# Fitting a nanobody to a Flavobacterium sorting domain protein

The surface this nanobody covers is a stretch of β-strands and neighboring loops on a T9SS type A sorting domain-containing protein from Flavobacterium. The strands display a mixture of hydrophobic and polar side chains, and one loop carries two adjacent methionines.

Target sequence: MNRTQVNTNFYTIYPNPSNNIVNIDLKDQENQPEKRATITGELFDMMGQSKSKVEISNNKATFSVRGLNKGIYVLKIHINDKVESHQIAVE

Starting nanobody sequence: QVQLQESGGGLVQAGGSLRLSCAASGNNFSKNFMGWYRQAPGKEREFVAAISSGGRTEYADSVKGRFTISRDNAKNTVYLQMNSLKPEDTAVYYCASNVGDYWGQGTQVTVSS

The two are predicted to dock like this:
């Protein structure tokens, strides 16, 4: 078995690229964070400035990128003490 | 867990060149957004350059045309080629993954006139 067990992301992020709305959804029903975890998302530009913040409830969230400059952003999803990071292209 | 180690800093005359390297440990380097940031004494840390996992690059206006970021995923390494250096480029240069999930310890670049 050559499976890597390190750093499996819980969430899928779409659409990517996006020009309006971004969705955060559970990727796999059988691979979930702890049910009582506090889960938040925060979108950062390349300079480290926070552009959006959202709470993730029931393994779902939506946020807007409307009005943001075109470019690459990093969505950081905090699951208690851990972080799951995703690159998002804004067009 | 990712560890980042910068190298290639030093003292150089104005108009000269340096190439910084950032060696990363970890399984997911090829998926990481990588960036270079710098901090001069008495100033806030500022963005220099970034490269996405797909190779898209962004630069601060102050370095466009002079600096080039690149990555070599086989070597888990990000580079910053710095040409036409100015005294204003003097700073500690930091490598970071995913906008600060992990930071290197920094490498000093000093540009003398």
């Amino acid at each position: 078995m050559n499976r890597t067990q390190v750093n499996t992301n819980f969430y899928t992020i779409y659409p990517n690229p996006s020009n309006n709305i971004v969705n955060i959804d559970l990727k796999d029903q059988e691979n979930q964070p702890e049910k009582r975890a506090t889960i938040t998302g925060e979108l950062f530009d390349m300079m480290g400035q926070s552009k959006s913040k959202v709470e993730i409830s029931n393994n779902k969230a939506t946020f807007s990128v409307r009005g943001l400059n075109k470019g690459i952003y990093v969505l950081k999803i905090h699951i208690n003490d851990k972080v799951e990071s995703h690159q998002i292209a804004v067009e | 867990q990712v560890q980042l180690q910068e190298s290639g800093g030093g003292l150089v005359q104005a108009g000269g060149s340096l190439r910084l390297s950032c060696a990363a440990s970890g399984n997911n380097f090829s998926k990481n957004f990588m960036g270079w940031y710098r901090q001069a004494p008495g100033k806030e840390r500022e963005f220099v350059a970034a490269i996405s996992s797909g190779g898209r690059t962004e630069y601060a206006d102050s370095v466009k045309g002079r600096f080039t970021i690149s990555r070599d995923n086989a070597k888990n390494t990000v580079y910053l080629q710095m040409n036409s250096l100015k005294p204003e480029d003097t700073a500690v240069y930091y490598c970071a993954s995913n906008v600060g999930d992990y930071w290197g310890q920094g490498t000093q670049v000093t540009v003398s006139s």

All structures and binding outcomes here are computed predictions rather than measurements. Residues are numbered sequentially along each chain, not by an antibody scheme.

In the starting model, the binder's three variable loops, CDR1 to CDR3, all reach the target. Phe33 of CDR1 lies against target Met46, Ile72, Val74 and Gln87. In CDR2, Ser52 and Arg56 meet target Ile72, while Ser53 hydrogen-bonds to target Gln87. In CDR3, Val99 rests on target Val74, and Asn98 and Asp101 engage target Lys76 and Ser85. Framework Phe47 covers target Met46 and Met47.

Each step modifies the running best, initially this design, and substitutions carry forward only when they improve on it.

## CDR1 and its neighbors over the strands

Step 1 changes binder phenylalanine 33 to asparagine and valine 99 to tryptophan, which is predicted to weaken binding greatly. Both original side chains touch target Val74, whereas the variant has no reliably modeled position. Asparagine may supply too little hydrophobic surface, or tryptophan too much bulk; the pairing leaves the cause open.

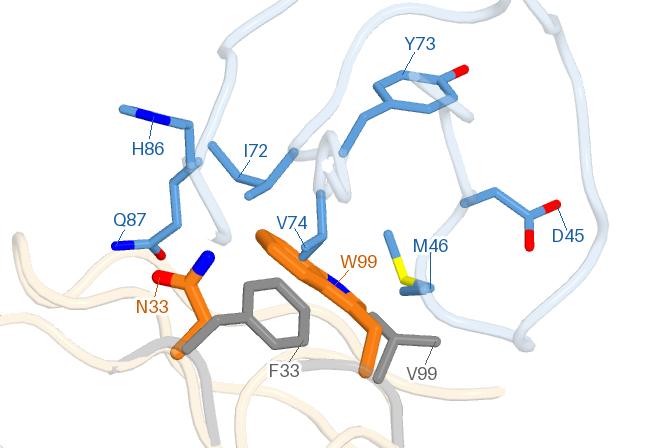
Phenylalanine 33 to asparagine and valine 99 to tryptophan are overlaid on the earlier pose, with old side chains gray, new ones orange, and target residues including Met46, Ile72 and Val74 blue. Dashes in these pictures mark polar contacts in a single prediction; some don't hold up in repeat predictions, and the text doesn't count them.

In step 2, with the running best as the baseline, changing asparagine 28 to lysine keeps predicted affinity about level. The asparagine has no consistent partner, and the lysine only grazes target Val6, Asn7 and Thr8, apparently too lightly to matter.

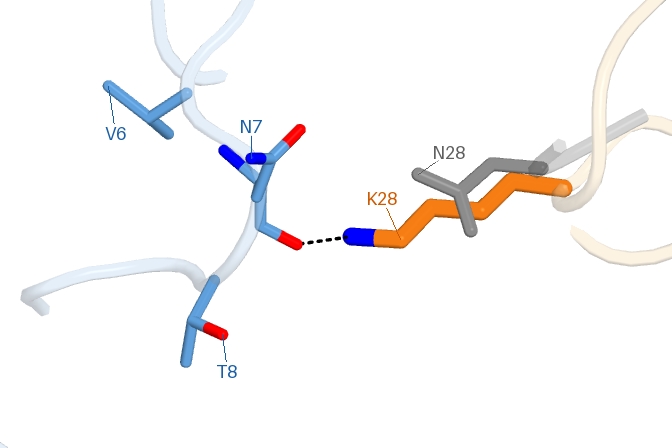
Asparagine 28 to lysine is shown beside target Val6, Asn7 and Thr8.

After step 3 changes asparagine 28 to serine and serine 52 to lysine, predicted affinity is much lower. No dependable arrangement of the complex emerges. Because binder Ser52 sits against target Ile72 while Asn28 is unengaged, the long, charged lysine is the likelier cause, though it is not tested alone.

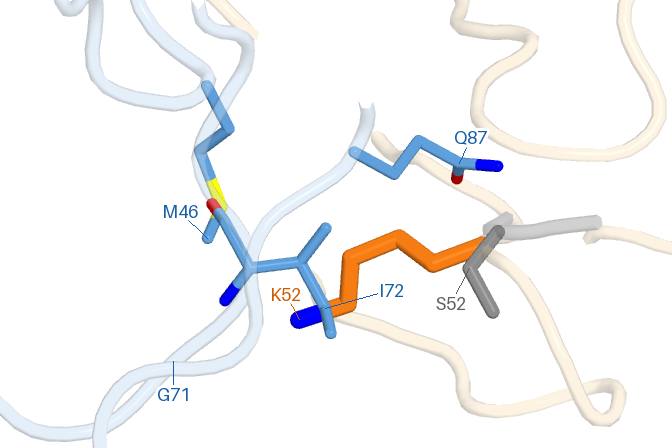
Serine 52 to lysine is overlaid on the earlier pose near target Met46, Gly71, Ile72 and Gln87.

For step 4, phenylalanine 33 to glycine with serine 52 to tyrosine, the prediction is a large loss in affinity. The binder can no longer be placed with certainty. Glycine removes the ring covering target Met46 and Val74, and tyrosine may crowd target Ile72; either could be responsible.

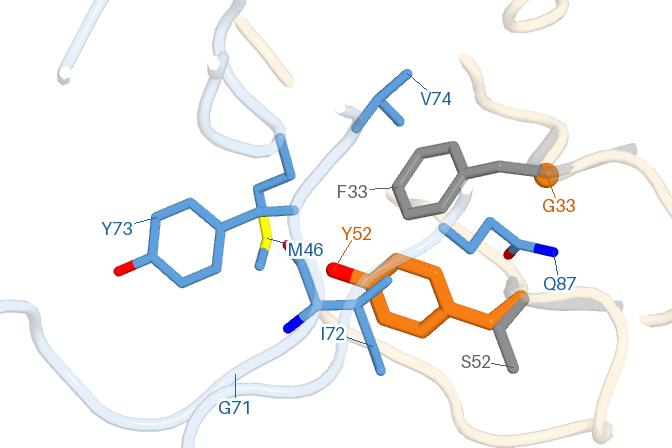
Phenylalanine 33 to glycine and serine 52 to tyrosine are overlaid on the earlier pose near target Met46, Ile72 and Val74.

## Around target Lys76 and Gln87

Step 5, binder glycine 100 to threonine, is predicted to weaken binding. This CDR3 glycine only brushes target Lys76, yet threonine leaves the binding geometry uncertain. Glycine permits backbone angles that other residues resist, so its value may lie in shaping the loop.

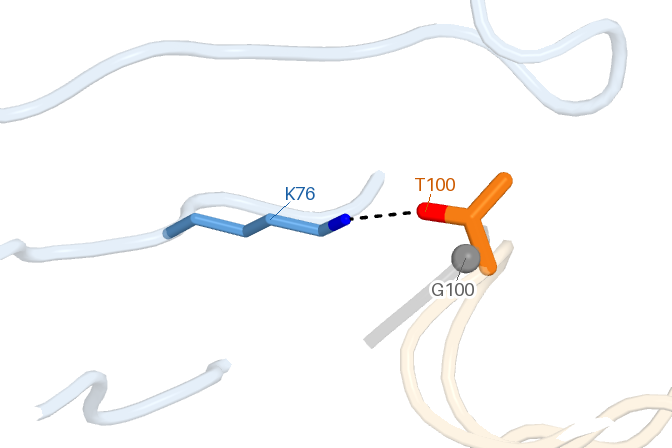
Glycine 100 to threonine is shown beside target Lys76.

In step 6, changing lysine 31 to leucine and serine 53 to lysine keeps predicted affinity near that of the running best. Binder position 31 loses its backbone hydrogen bond to target Gln87. Position 53 keeps its backbone bond to that residue but gives up its other hydrogen bond. The lost bonds appear dispensable, perhaps because water can replace them.

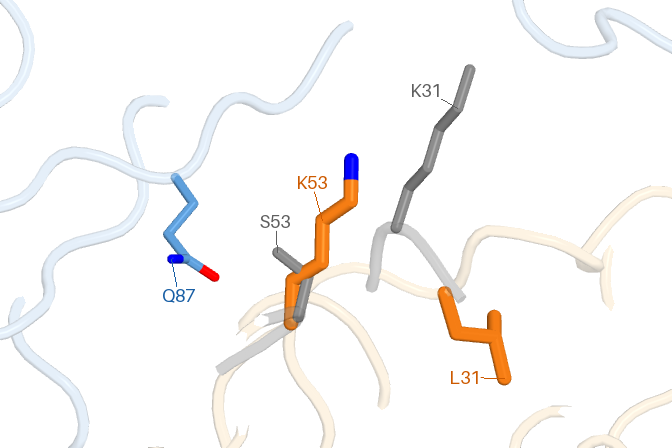
Lysine 31 to leucine and serine 53 to lysine are shown with target Gln87.

After step 7 changes phenylalanine 33 to lysine and serine 53 to isoleucine, expected affinity is far lower. The variant finds no clear placement. Since position 53 has already tolerated lysine, suspicion falls on the charge introduced beside target Met46, Ile72 and Val74, although a branched isoleucine near target Gln87 could also interfere.

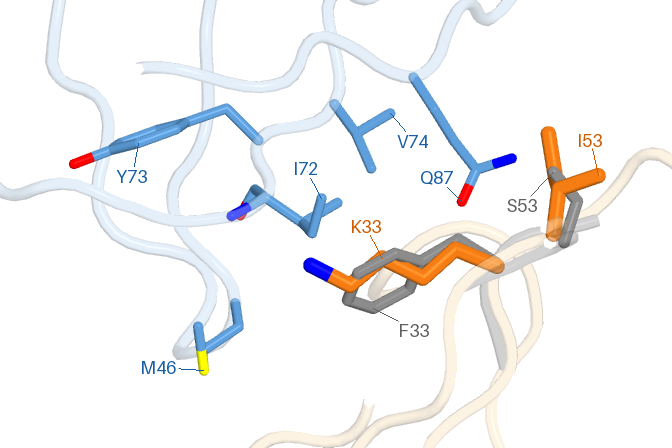
Phenylalanine 33 to lysine and serine 53 to isoleucine are overlaid on the earlier pose near target Met46, Ile72, Val74 and Gln87.

## CDR3 and the target strands

Step 8, valine 99 to asparagine with aspartate 101 to glutamate, probably brings a large loss in affinity, according to the model. In the running best, binder Val99 contacts target Val74, while Asp101 forms a salt bridge with target Lys76 and a hydrogen bond with Ser85. The variant's contacts cannot be assigned reliably. A polar amide may suit target Val74 poorly, and glutamate, though still negative, may overshoot its partners.

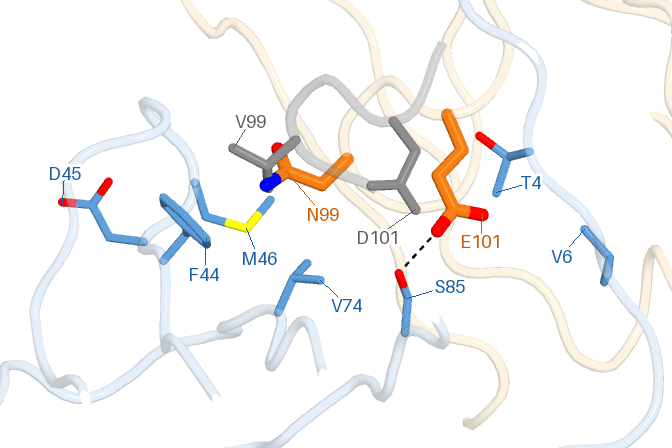
Valine 99 to asparagine and aspartate 101 to glutamate are shown near target Phe44, Met46, Val74 and Ser85.

Step 9, asparagine 32 to serine with valine 99 to leucine, is predicted to strengthen binding. Binder position 32 skims target Gln87 both before and after. Leu99 keeps the contact with target Val74 and the backbone hydrogen bond to Lys76, and now reaches Phe44 and Gly48 as well. Binder Glu58 also gains contact with target Met47. Leucine's longer hydrophobic reach is a plausible explanation, but the substitutions are not separated. Both enter the running best.

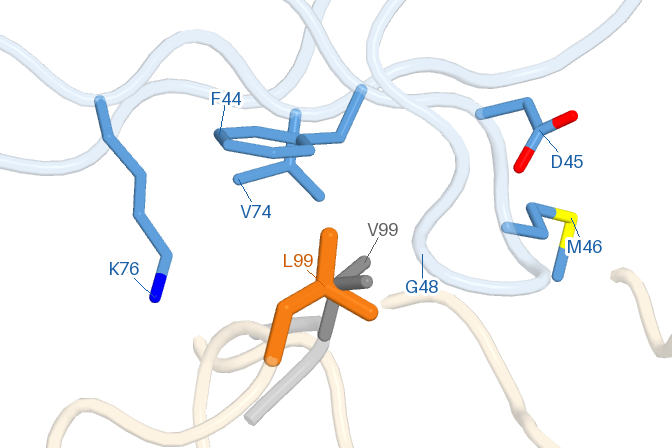
Valine 99 to leucine is shown among target Phe44, Gly48, Val74 and Lys76.

Against this new baseline, step 10, glycine 100 to alanine, lowers predicted affinity. The glancing contact with target Lys76 persists, while binder Glu58 loses target Met47. Local contacts do not explain the decline, but the earlier threonine result also suggests that this loop accommodates a side chain poorly here.

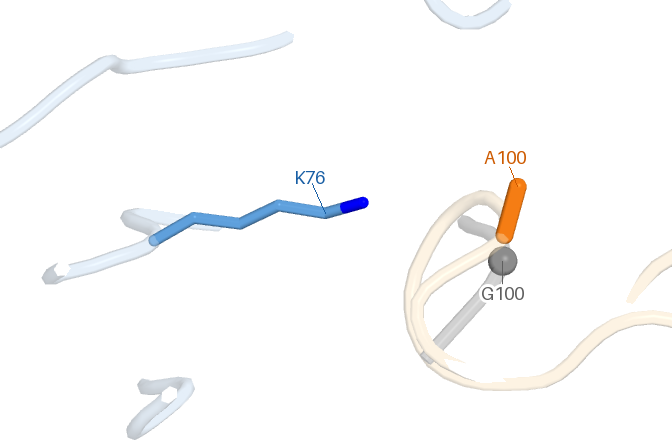
Glycine 100 to alanine is shown beside target Lys76.

## The CDR1 edge and the surface around target Ile72

After step 11 changes binder asparagine 27 to aspartate, predicted affinity is about the same. A faint contact with target Asn7 disappears, suggesting that this edge of CDR1 contributes little. The running best keeps asparagine.

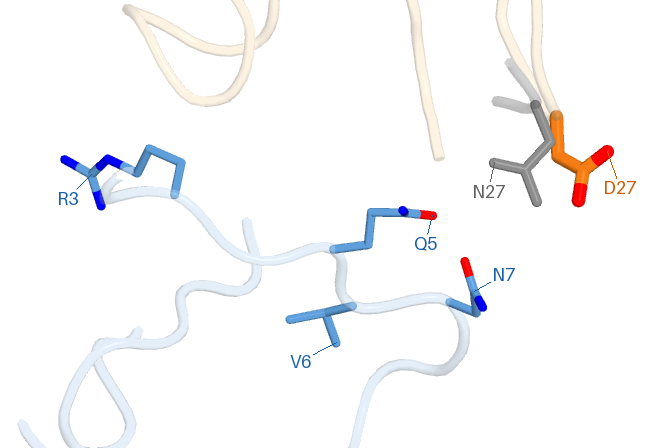
Asparagine 27 to aspartate is shown near target Arg3, Gln5, Val6 and Asn7.

For step 12, serine 52 to phenylalanine, the expectation is a large loss in affinity. Serine fits against target Ile72, whereas the aromatic variant yields no trustworthy complex. This substitution isolates position 52 and, together with the lysine and tyrosine variants, suggests that there is little room for bulk.

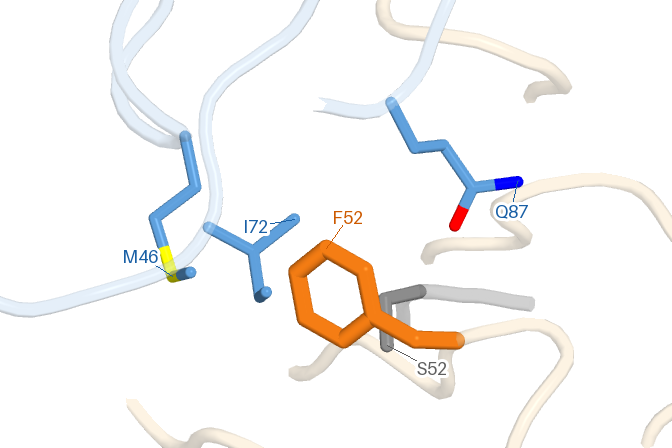
Serine 52 to phenylalanine is shown with target Met46, Ile72 and Gln87.

Step 13, phenylalanine 33 to leucine with arginine 56 to lysine, is predicted to strengthen binding greatly. Just before this change, binder Phe33 touches target Met46, Val74 and Gln87; leucine trades Val74 for Ile72. Binder Lys56 meets target Ile72 more lightly than arginine does.

The surroundings shift too. Binder Tyr37 gains a hydrogen bond to the backbone of target Met46, and binder Ala50 and Leu99 close against that methionine. Binder Ser52, Glu58 and Leu99 lose contact with target Ile72, Met47 and Gly48, respectively. A smaller hydrophobic residue at 33 may let the binder settle around Met46, although the credit belongs to the pair. Both substitutions carry forward.

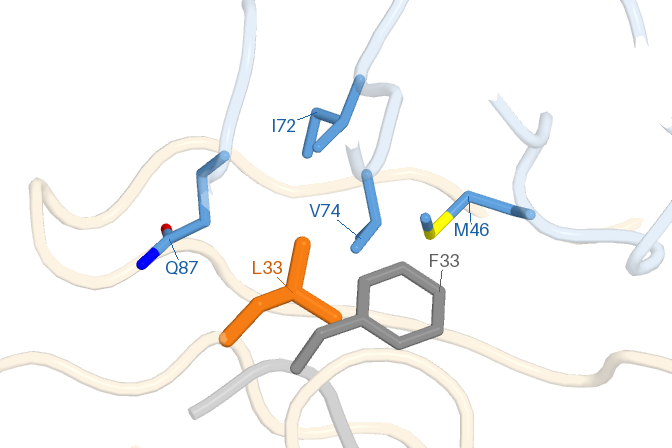
Phenylalanine 33 to leucine is shown among target Met46, Ile72, Val74 and Gln87.

## The target's methionine loop

Relative to the running best, step 14, binder leucine 33 to glutamine with leucine 99 to arginine, sharply lowers predicted affinity. Both leucines lie against target Met46, and their replacement leaves the binder's position unresolved. Burying an amide and a charge on this hydrophobic patch is probably costly, as both must shed water.

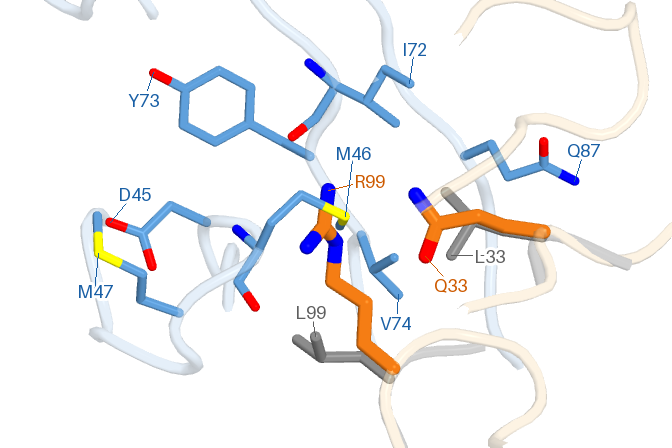
Leucine 33 to glutamine and leucine 99 to arginine are overlaid on the earlier pose near target Met46, Met47, Ile72 and Val74.

After step 15 changes leucine 99 to aspartate, predicted affinity is lower. Aspartate keeps the backbone hydrogen bond to target Lys76 and touches Gly48, but loses Phe44, Met46 and Val74. Elsewhere, the hydrogen bonds from binder Lys31 and Tyr37 disappear, Leu33 trades target Gln87 for Val74, and binder Ser52 and Glu58 regain target Ile72 and Met47. This single substitution supports the inference that position 99 needs a hydrophobic side chain, so leucine stays.

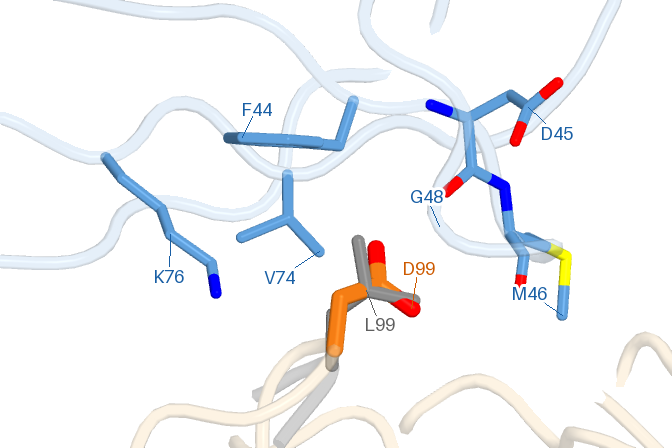
Leucine 99 to aspartate is shown among target Phe44, Met46, Gly48, Val74 and Lys76.

For step 16, glutamate 58 to lysine, the model points to a probable gain in affinity. This CDR2 glutamate touches target Met46 and hydrogen-bonds to the backbone of Ile72. Lysine gives up that bond and lies against both Met46 and Met47, perhaps because its longer hydrocarbon stem suits methionine.

Binder Leu33 trades target Gln87 for Val74, and binder Ser52 and Leu99 regain target Ile72 and Gly48. The hydrogen bonds from binder Lys31 and Tyr37 are lost. Most of these shifts also occur in step 15, so they are unlikely to explain the gain alone. Lysine is retained.

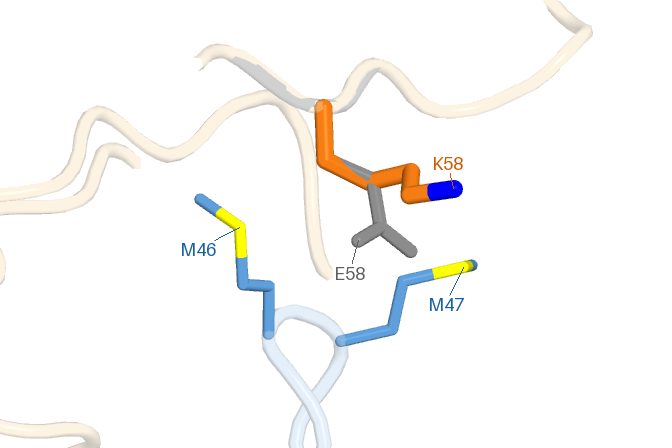
Glutamate 58 to lysine is shown beside target Met46 and Met47, with the old binder overlaid on the new pose.

## The interface as a whole

The overall best design comes from step 16 and is predicted to bind far better than the start. It carries asparagine 32 to serine, phenylalanine 33 to leucine, arginine 56 to lysine, glutamate 58 to lysine and valine 99 to leucine.

Final nanobody sequence: QVQLQESGGGLVQAGGSLRLSCAASGNNFSKSLMGWYRQAPGKEREFVAAISSGGKTKYADSVKGRFTISRDNAKNTVYLQMNSLKPEDTAVYYCASNLGDYWGQGTQVTVSS

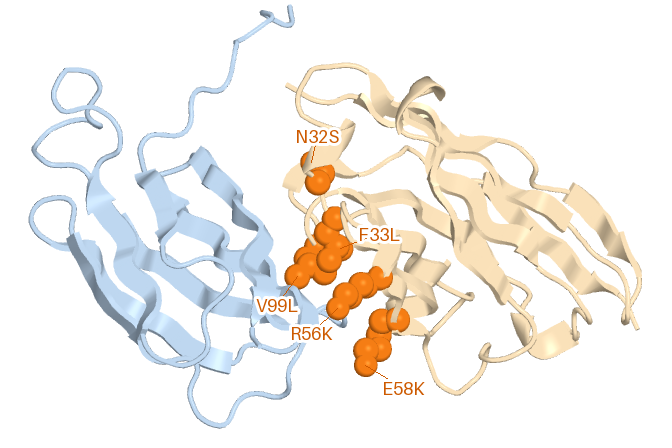
The final complex shows the target in pale blue and the binder in pale orange, with side chains that differ from the start as orange spheres.

The predictions favor medium-sized hydrophobic side chains at binder positions 33 and 99, where leucines together cover target Phe44, Met46 and Val74. In CDR2 they favor a small serine at 52 beside target Ile72, accompanied by Lys56, and a lysine at 58 along the target's methionines, where binder Phe47 also rests.

In CDR3, the favored design keeps Gly100, backbone hydrogen bonds from positions 98 and 99 to target Lys76, and Asp101 paired with target Lys76 and Ser85, although that aspartate is never varied alone. Binder positions 27, 28, 31 and 53 appear more tolerant. The predictions argue against bulk at 52, a side chain at 100 and aspartate at 99. Less directly, paired substitutions also warn against glycine at 33, tryptophan at 99, and polar or charged side chains at either position.